The binder covered a strand face and its bordering loops on a butyrophilin subfamily 2 member A2-like protein from Clupeoidei. This surface combined valines and glycines with the long, positively charged side chains of lysine and arginine. The binder was a nanobody, numbered here sequentially along its chain rather than by an antibody scheme. All structures and outcomes below came from computation, and no affinity was measured.

Target sequence: MAAAVMDKDFKLDTPDPVVWASVGDVTLPCHLSPETSAVAMEIRWFKRTDCIYLYKNGHVTVREGYEGRVSVNTQELQRGDVSLRLRENTWGDKGVYTCQVISGEHKEEGRVGITGKSPVPLL

Starting nanobody: EVQLVESGGGLVQAGGSLRLSCVASGITISNDFMAWYRQPPGNERDWVATIEGDFIAYADSVKGRFTVSRDNAKNTLYLQMNSLEPEDTATYYCWDDDKEIWGQGTLVTVSS

The predicted pose of the binder on its target:
Amino acid sequence: MAAAVMDKDFKLDTPDPVVWASVGDVTLPCHLSPETSAVAMEIRWFKRTDCIYLYKNGHVTVREGYEGRVSVNTQELQRGDVSLRLRENTWGDKGVYTCQVISGEHKEEGRVGITGKSPVPLL
Amino acid sequence: EVQLVESGGGLVQAGGSLRLSCVASGITISNDFMAWYRQPPGNERDWVATIEGDFIAYADSVKGRFTVSRDNAKNTLYLQMNSLEPEDTATYYCWDDDKEIWGQGTLVTVSS
Repeated sequence: MAAAVMDKDFKLDTPDPVVWASVGDVTLPCHLSPETSAVAMEIRWFKRTDCIYLYKNGHVTVREGYEGRVSVNTQELQRGDVSLRLRENTWGDKGVYTCQVISGEHKEEGRVGITGKSPVPLL
Repeated sequence: EVQLVESGGGLVQAGGSLRLSCVASGITISNDFMAWYRQPPGNERDWVATIEGDFIAYADSVKGRFTVSRDNAKNTLYLQMNSLEPEDTATYYCWDDDKEIWGQGTLVTVSS
């Protein structure tokens, strides 16, 4: 299999770089731009320095403490959507997350912040 | 006692500039997830800008006009507001997400 030489031309787009914590699910957006399949790529999500989600060689590894809480929709990888869903988020999930995509020697990063204050007043 | 105190608001003509300050006392904010919010008269509080370390993000409505920054030596968060528009009229609030503290707010009025 030849190396994927065309993968060097993608960047990561984080159209909503700040999202707000809720009692339900939150999506941390990250997309390859231009639209490029990520199925053959390595995808990592970090909270600070801790890798909490890894997709590599078609296999998913999730950090202890995040099992059942973090996922990427693998059906959307072929469209370059590597967004992380964080289920049952709490105030302890606040902070900056890093989306990292690696293809061969090419690596791109994007960052998304989860804040505890929504622009909509809390009830 | 832990406080965030905003200052620098006032009346300004459209196209003008203001710099808001948020001075923290009783805590150190140098590594905190900090934000500016604003509440226009009769409306809900809106997110404006966020800073944590070298991570900085802005609401679309203020990109290119507003700059958030931090001076760790002065324990102060800033919001530089340029090219002000009447729609920027609001009470501006400093928020420390790590400590869950709001400032008291400072009123900015932009006249046409």

Each mutant was made from the incumbent, the best design up to that point, and compared with it. Edited residues always belonged to the binder, and the residues they touched to the target.

The first mutant combined F33Y and D97S. Phe33, in CDR1, lay against target Gly95, Val96 and Gly113 through Thr115. Asp97, in CDR3, formed a salt bridge with Lys94 and hydrogen bonds to Thr115 and the Gly116 backbone. As far as binding went, the pair was predicted to be detrimental. No reliable pose emerged. Serine may have been too short to maintain the polar network, or the tyrosine hydroxyl may have fitted poorly.

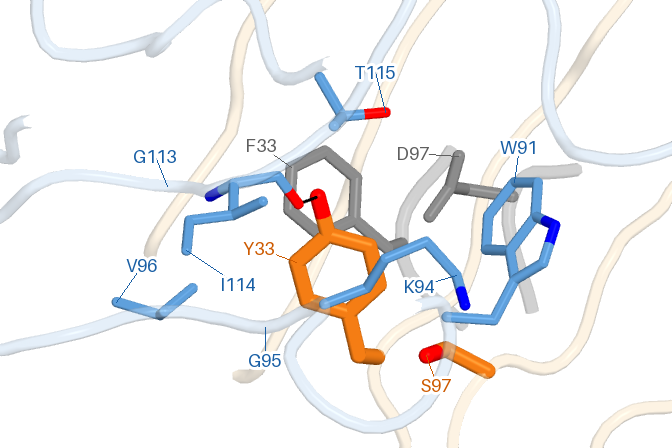
F33Y and D97S near target Lys94, Val96 and Thr115, with old side chains gray, new ones orange and target residues blue. Only one of the repeated predictions is pictured each time, with dashes for its possible hydrogen bonds; a bond that most other predictions lack is treated as absent in the text.

D54I and D97H replaced two acids: Asp54 in CDR2, paired with target Arg111, and Asp97, paired with Lys94. Predicted affinity declined from the incumbent's. The model could not place this mutant with confidence, perhaps because two negative charges had been removed opposite a basic surface.

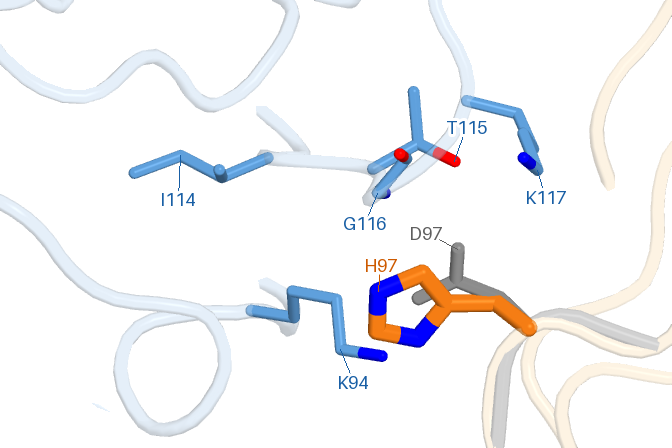
D97H laid onto the earlier pose, beside target Lys94 and Thr115.

F55N and W95F altered two aromatics. Phe55, in CDR2, rested on target Val18, Val96, Arg111 and Gly113, and Trp95, in CDR3, on Lys117. Against the incumbent, the mutant's predicted binding was judged worse. Its pose was uncertain, but a small amide would probably have covered the valines less well than a phenyl ring.

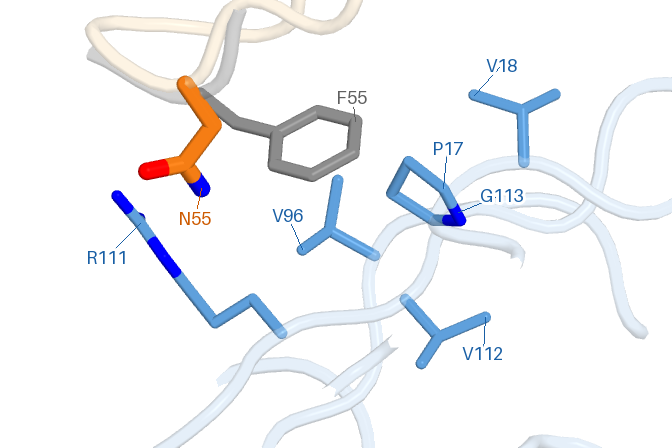
F55N laid onto the earlier pose, near target Val18, Val96 and Arg111.

F33L and D97N changed the ring over target Gly95 and Val96 and the acid facing Lys94. Introducing them was predicted to leave binding about intact. Leu33 touched only Gly95, while Asn97 gave up the salt bridge but hydrogen-bonded to Thr115 and the backbone of Ile114 and Gly116. Binder Glu52 gained a hydrogen bond to the Val96 backbone, and binder Asp98 a salt bridge with Arg48, which may have offset the losses.

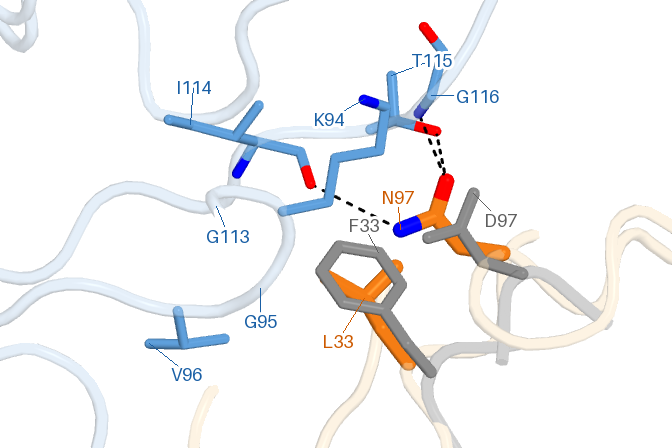
D97N and F33L beside target Lys94, Gly95 and Thr115.

F33T and E100Q again replaced the ring over target Gly95 and Val96, along with a CDR3 glutamate that paired with Lys94. For binding, the combination was predicted to be beneficial, and it became the incumbent. Thr33 touched Val96, Gln100 only grazed Arg48 and Trp91, and the pose shifted. The binder's framework made new contacts: Tyr37 with Trp91, Glu44 with Lys117, and Arg45 with Ser118, backbone to backbone. Binder Trp47 left Trp20, and Phe55 left Val18 and Gly113. The gain plausibly came from this reseating, though neither edit could be credited alone.

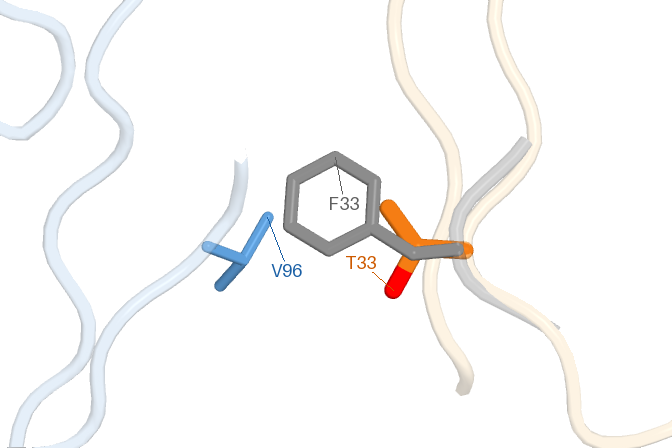
F33T beside target Val96, with the old binder laid onto the new pose.

E52R and D97M came next. In the shifted pose, Glu52 of CDR2 touched target Val96 and paired with Arg111, while Asp97 held Arg48 through a salt bridge and a backbone hydrogen bond. Predicted affinity fell far below the incumbent's. No dependable pose was found. Both salt bridges had lost their acid, and Arg52 would likely have been repelled by the target's arginines.

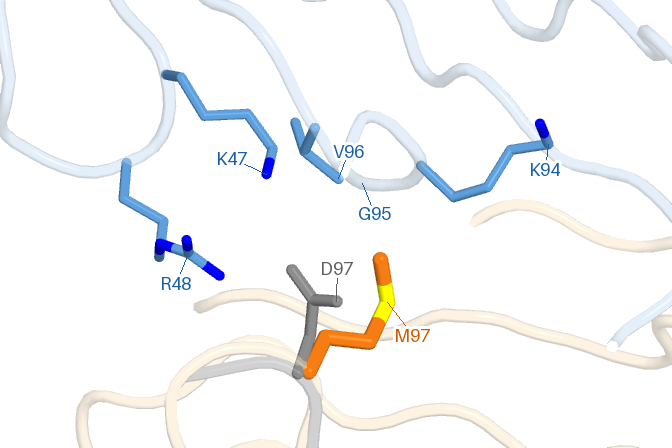
D97M laid onto the earlier pose, near target Arg48 and Lys94.

E52P and D98N replaced the glutamate beside target Val96 and Arg111 and a CDR3 aspartate lying against Arg48. This mutant's modelled binding was judged much worse, and its placement was unreliable. Two acids had again gone, and proline may also have strained the CDR2 backbone.

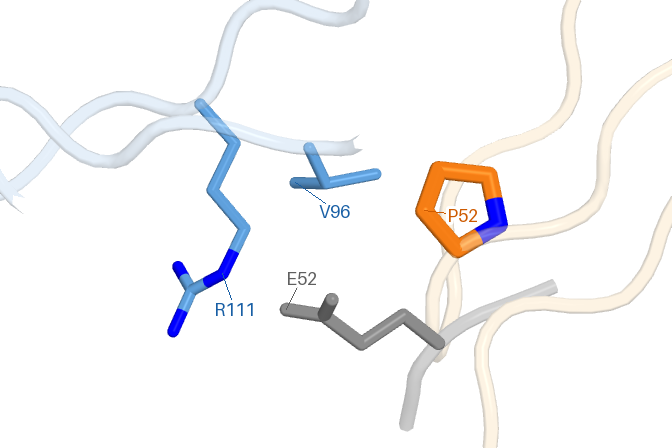
E52P near target Val96 and Arg111.

E52L and F55L changed two CDR2 residues that both contacted target Val96 and Arg111. Introducing them was predicted to lower binding. Both leucines touched Pro17 and Val96, but the Glu52 salt bridge disappeared and the pose moved. Binder Trp95 and Trp102 reached Pro119, and Asp97 paired with Lys94, while the framework lost its recent contacts with Trp91, Lys117 and Ser118. The new packing apparently did not repay those losses.

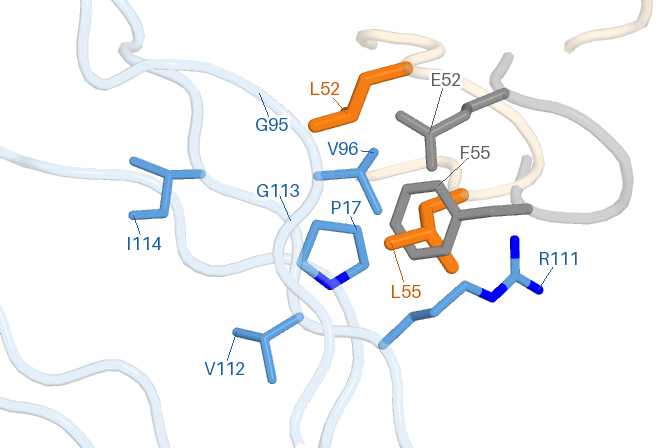
F55L and E52L near target Pro17, Val96 and Arg111.

D54Q and Q100Y replaced the aspartate paired with target Arg111 and the glutamine that brushed Arg48 and Trp91. In binding terms, they were predicted to be strongly detrimental. Without a trustworthy pose, the lost charge and the added bulk remained equally possible causes.

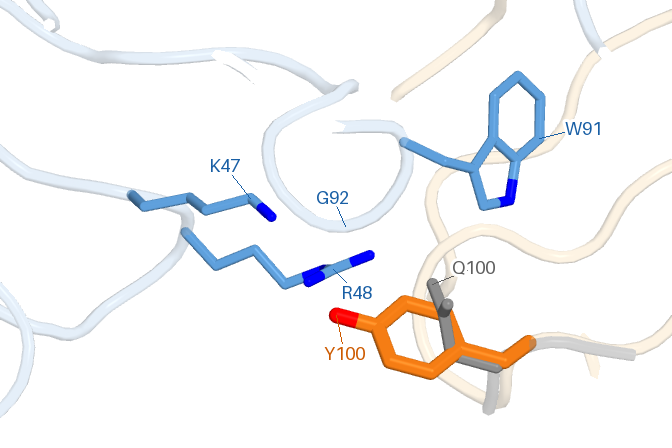
Q100Y near target Arg48 and Trp91.

F55L and D97S changed the ring on target Val96 and Arg111 and the acid holding Arg48. Computed affinity dropped steeply from the incumbent's, and the model settled on no convincing pose. Each edit had already appeared in a losing mutant, so either or both could have been responsible.

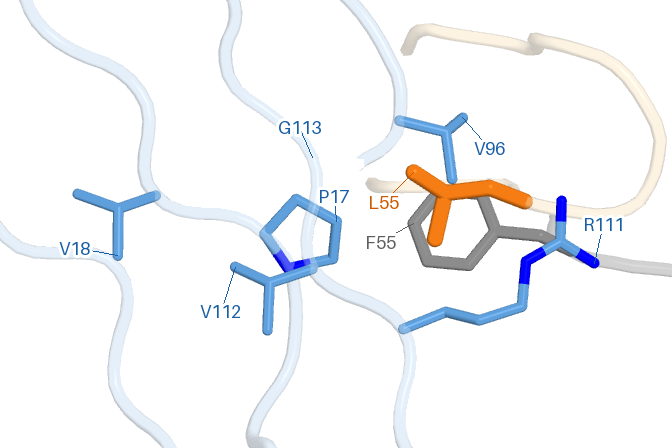
F55L near target Pro17, Val96 and Arg111.

E52A and D54W replaced both acids paired with target Arg111, of which Glu52 also touched Val96. Set against the incumbent, predicted binding was judged worse. Ala52 made a backbone hydrogen bond to Arg111 and Trp54 lay against it, while binder Asp46 lost its hydrogen bond to Trp20. Covering the arginine seemed a poor substitute for nearby negative charge.

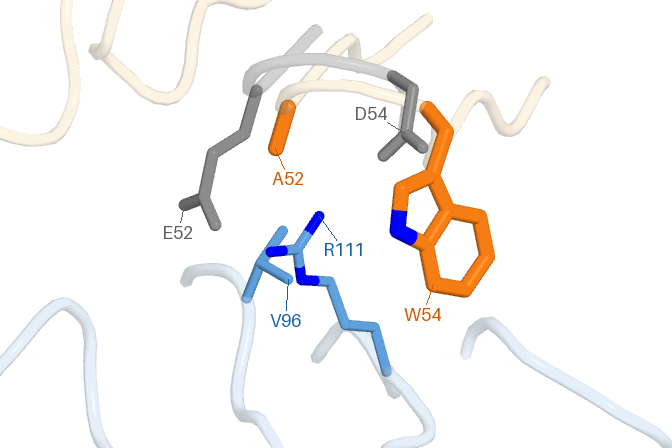
E52A and D54W beside target Val96 and Arg111.

T50I and D98Q altered a CDR2 threonine that scarcely reached target Val96 and the aspartate against Arg48. Introducing them was predicted to raise binding greatly, and this mutant became the incumbent. Ile50 packed against Val96, and Gln98 stayed on Arg48. In the framework, Tyr37 reached Ser118, Glu44 formed a salt bridge with Lys117, and Asp46 settled against Trp20. Isoleucine keeps threonine's branching but is larger and nonpolar, so it plausibly suited the valine, although its share of the gain was not isolated.

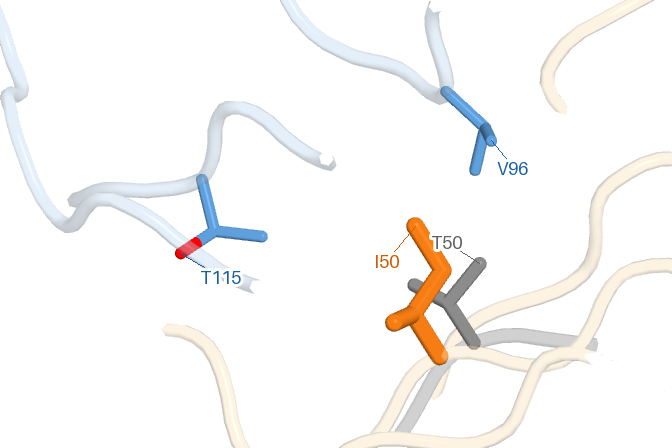
T50I near target Val96 and Thr115.

F55S and D97N followed. Phe55 now covered target Pro17, Val18, Val96 and Arg111, and Asp97 still held Arg48. As far as binding went, the pair was predicted to be severely detrimental. No reliable pose resulted. Since Asn97 had been tolerated in an earlier background, suspicion fell mainly on serine, which would have left the nonpolar patch uncovered.

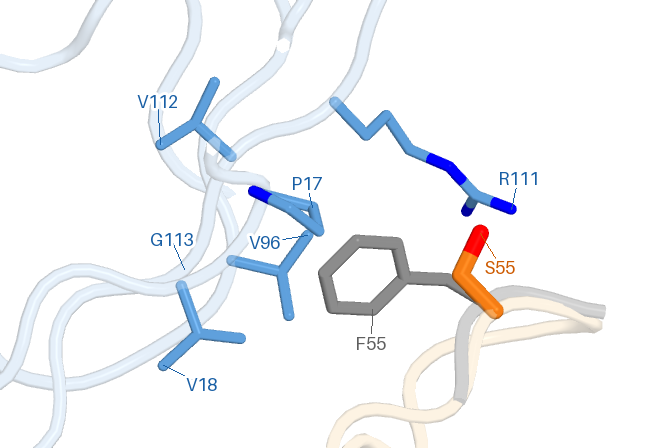
F55S laid onto the earlier pose, near target Pro17, Val18, Val96 and Arg111.

D97N and Q98D changed the two CDR3 neighbours that contacted target Arg48, moving the negative charge along by one position. Predicted affinity improved on the incumbent's, and both edits were carried forward. Asn97 hydrogen-bonded to the Lys94 backbone, and the restored Asp98 took over the salt bridge. Binder Glu52 also paired with Arg48, and the backbone of binder Asn31 bonded to it, though Tyr37 lost Ser118. Gathering these partners around one arginine probably helped. The result also pointed further toward F55S as the previous mutant's liability.

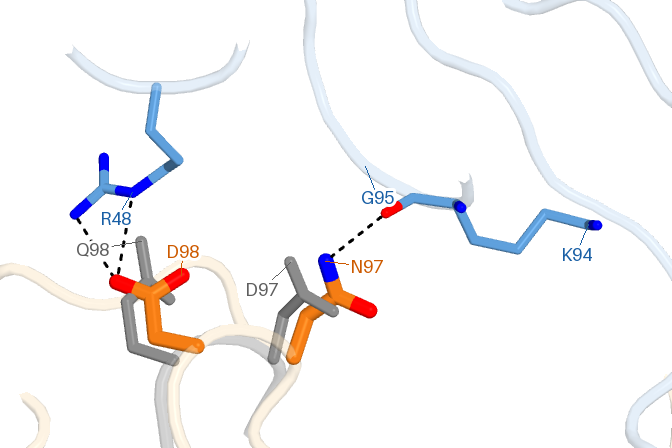
D97N and Q98D beside target Arg48 and Lys94.

T33Y and I50T edited residues that by then made only glancing contacts, Thr33 with target Arg48 and Val96, and Ile50 with Gly95, Val96 and Thr115. The mutant's computed binding was judged far worse. Tyr33 lay against Lys94 and Gly95 and bonded to the Ile114 backbone, while Thr50 hardly reached Thr115. Despite other new hydrogen bonds, binder Asn31, Tyr37 and Arg45 lost their holds on Arg48, Trp91 and Ser118. The large ring may have disturbed this seating, or the isoleucine may have mattered more than its light contacts suggested.

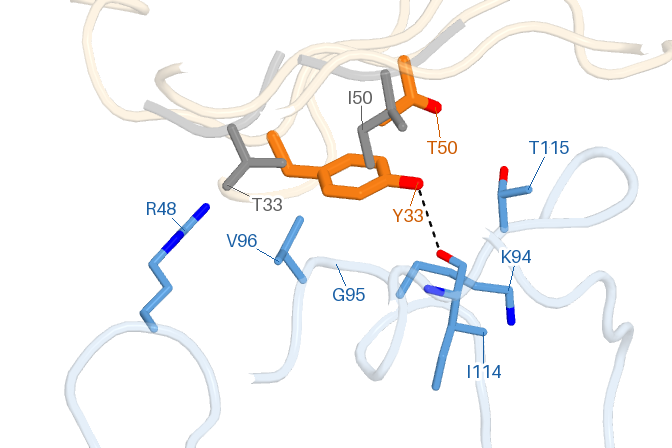
T33Y and I50T near target Lys94, Gly95, Val96 and Thr115.

F55N and D98L replaced the ring on target Pro17, Val96 and Arg111 and the acid paired with Arg48. Introducing them was predicted to lower binding sharply. The pose was unresolved, but the chemistry looked mismatched at both sites, with a polar group facing a nonpolar patch and a hydrocarbon facing a charge.

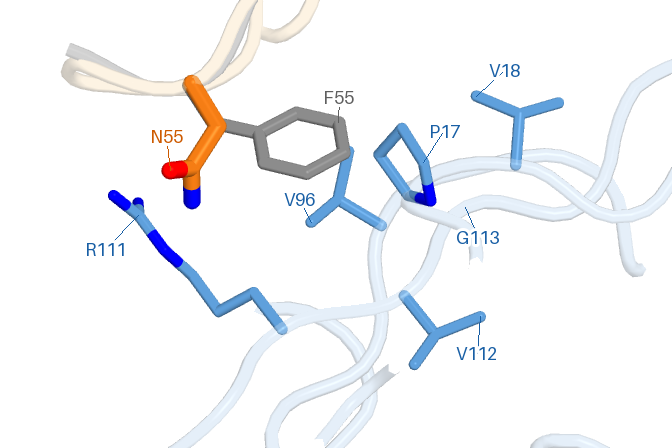
F55N laid onto the earlier pose, near target Pro17, Val96 and Arg111.

D32E and D54E each lengthened an acid by one carbon. Asp32, in CDR1, grazed target Arg48, and Asp54 paired with Arg111. For binding, the edits were predicted to be about neutral, and the incumbent stayed. Glu32 remained peripheral, and Glu54 made no stable contact. That salt bridge therefore appeared dispensable here, at least with the charge retained.

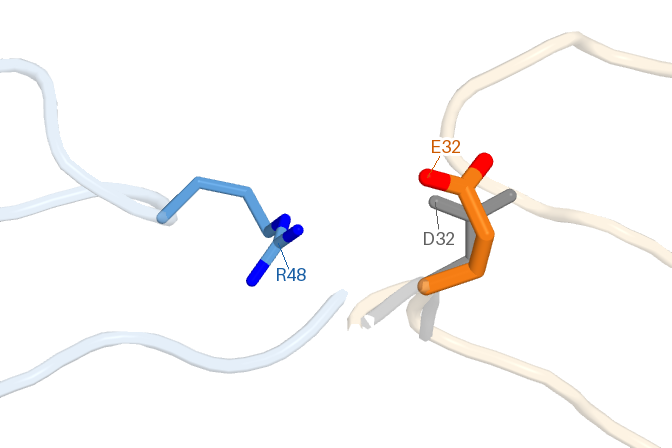
D32E near target Arg48.

I50Y and E52T replaced the isoleucine lightly touching target Gly95, Val96 and Thr115, and the glutamate that lay on Val96 and paired with Arg48. Predicted affinity declined heavily from the incumbent's. Tyr50 packed extensively and bonded to the backbone of Gly95 and Ile114, while Thr52 made only a backbone hydrogen bond to Arg111. The Arg48 bridge from position 52 vanished, as did the links from binder Glu44 to Lys117, Asp46 to Trp20 and Ala57 to Val18. Richer local contact had apparently come at the expense of the wider interface.

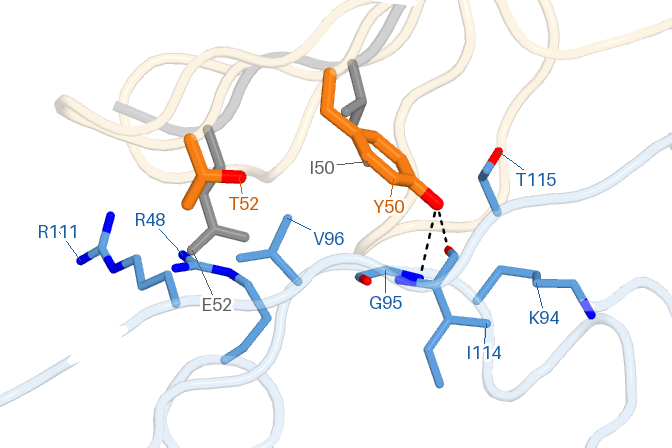
I50Y and E52T near target Arg48, Gly95, Val96 and Arg111.

The best design overall was the incumbent produced by D97N and Q98D. It differed from the start by F33T, T50I, D97N and E100Q, and was predicted to bind far better, with a confidently modelled interface.

Final nanobody: EVQLVESGGGLVQAGGSLRLSCVASGITISNDTMAWYRQPPGNERDWVAIIEGDFIAYADSVKGRFTVSRDNAKNTLYLQMNSLEPEDTATYYCWDNDKQIWGQGTLVTVSS

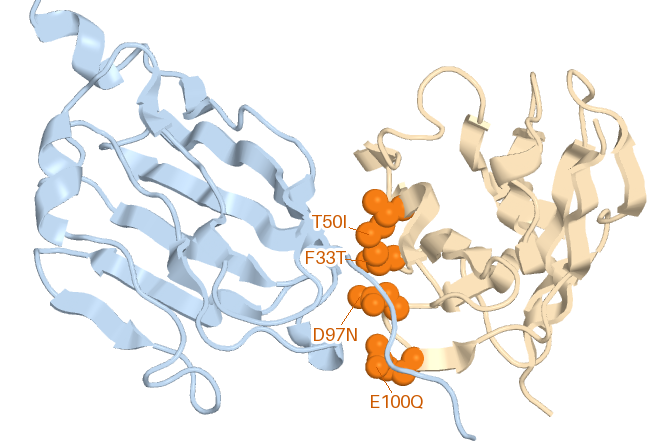
The final complex, with the target pale blue, the binder pale orange and side chains that differ from the start as orange spheres.

The predictions favored a binder that met this target's arginines with acids and covered its valines with nonpolar side chains, though paired edits left each individual preference an inference. Target Arg48 was best served by binder Glu52 and Asp98, with Asn97 bonding to the Lys94 backbone. An acid at binder position 54 was favored near Arg111, even without a steady salt bridge. The patch of target Pro17, Val96 and Arg111 suited Phe55, and every mutant that replaced Phe55 or Glu52 fared worse. Near Val96, the preferred combination was a small threonine at binder position 33 and a branched, nonpolar isoleucine at 50.

The framework carried the rest: binder Tyr37 and Trp102 joined CDR3's Trp95 on target Trp91, Glu44 paired with Lys117, Arg45 bonded to Ser118, Asp46 held Trp20, and Trp47 lay on Val18 and Thr115. The predictions argued against tyrosine at binder positions 33, 50 or 100, small polar residues at 55, a net loss of acids facing the arginines, and any local gain that loosened these framework contacts.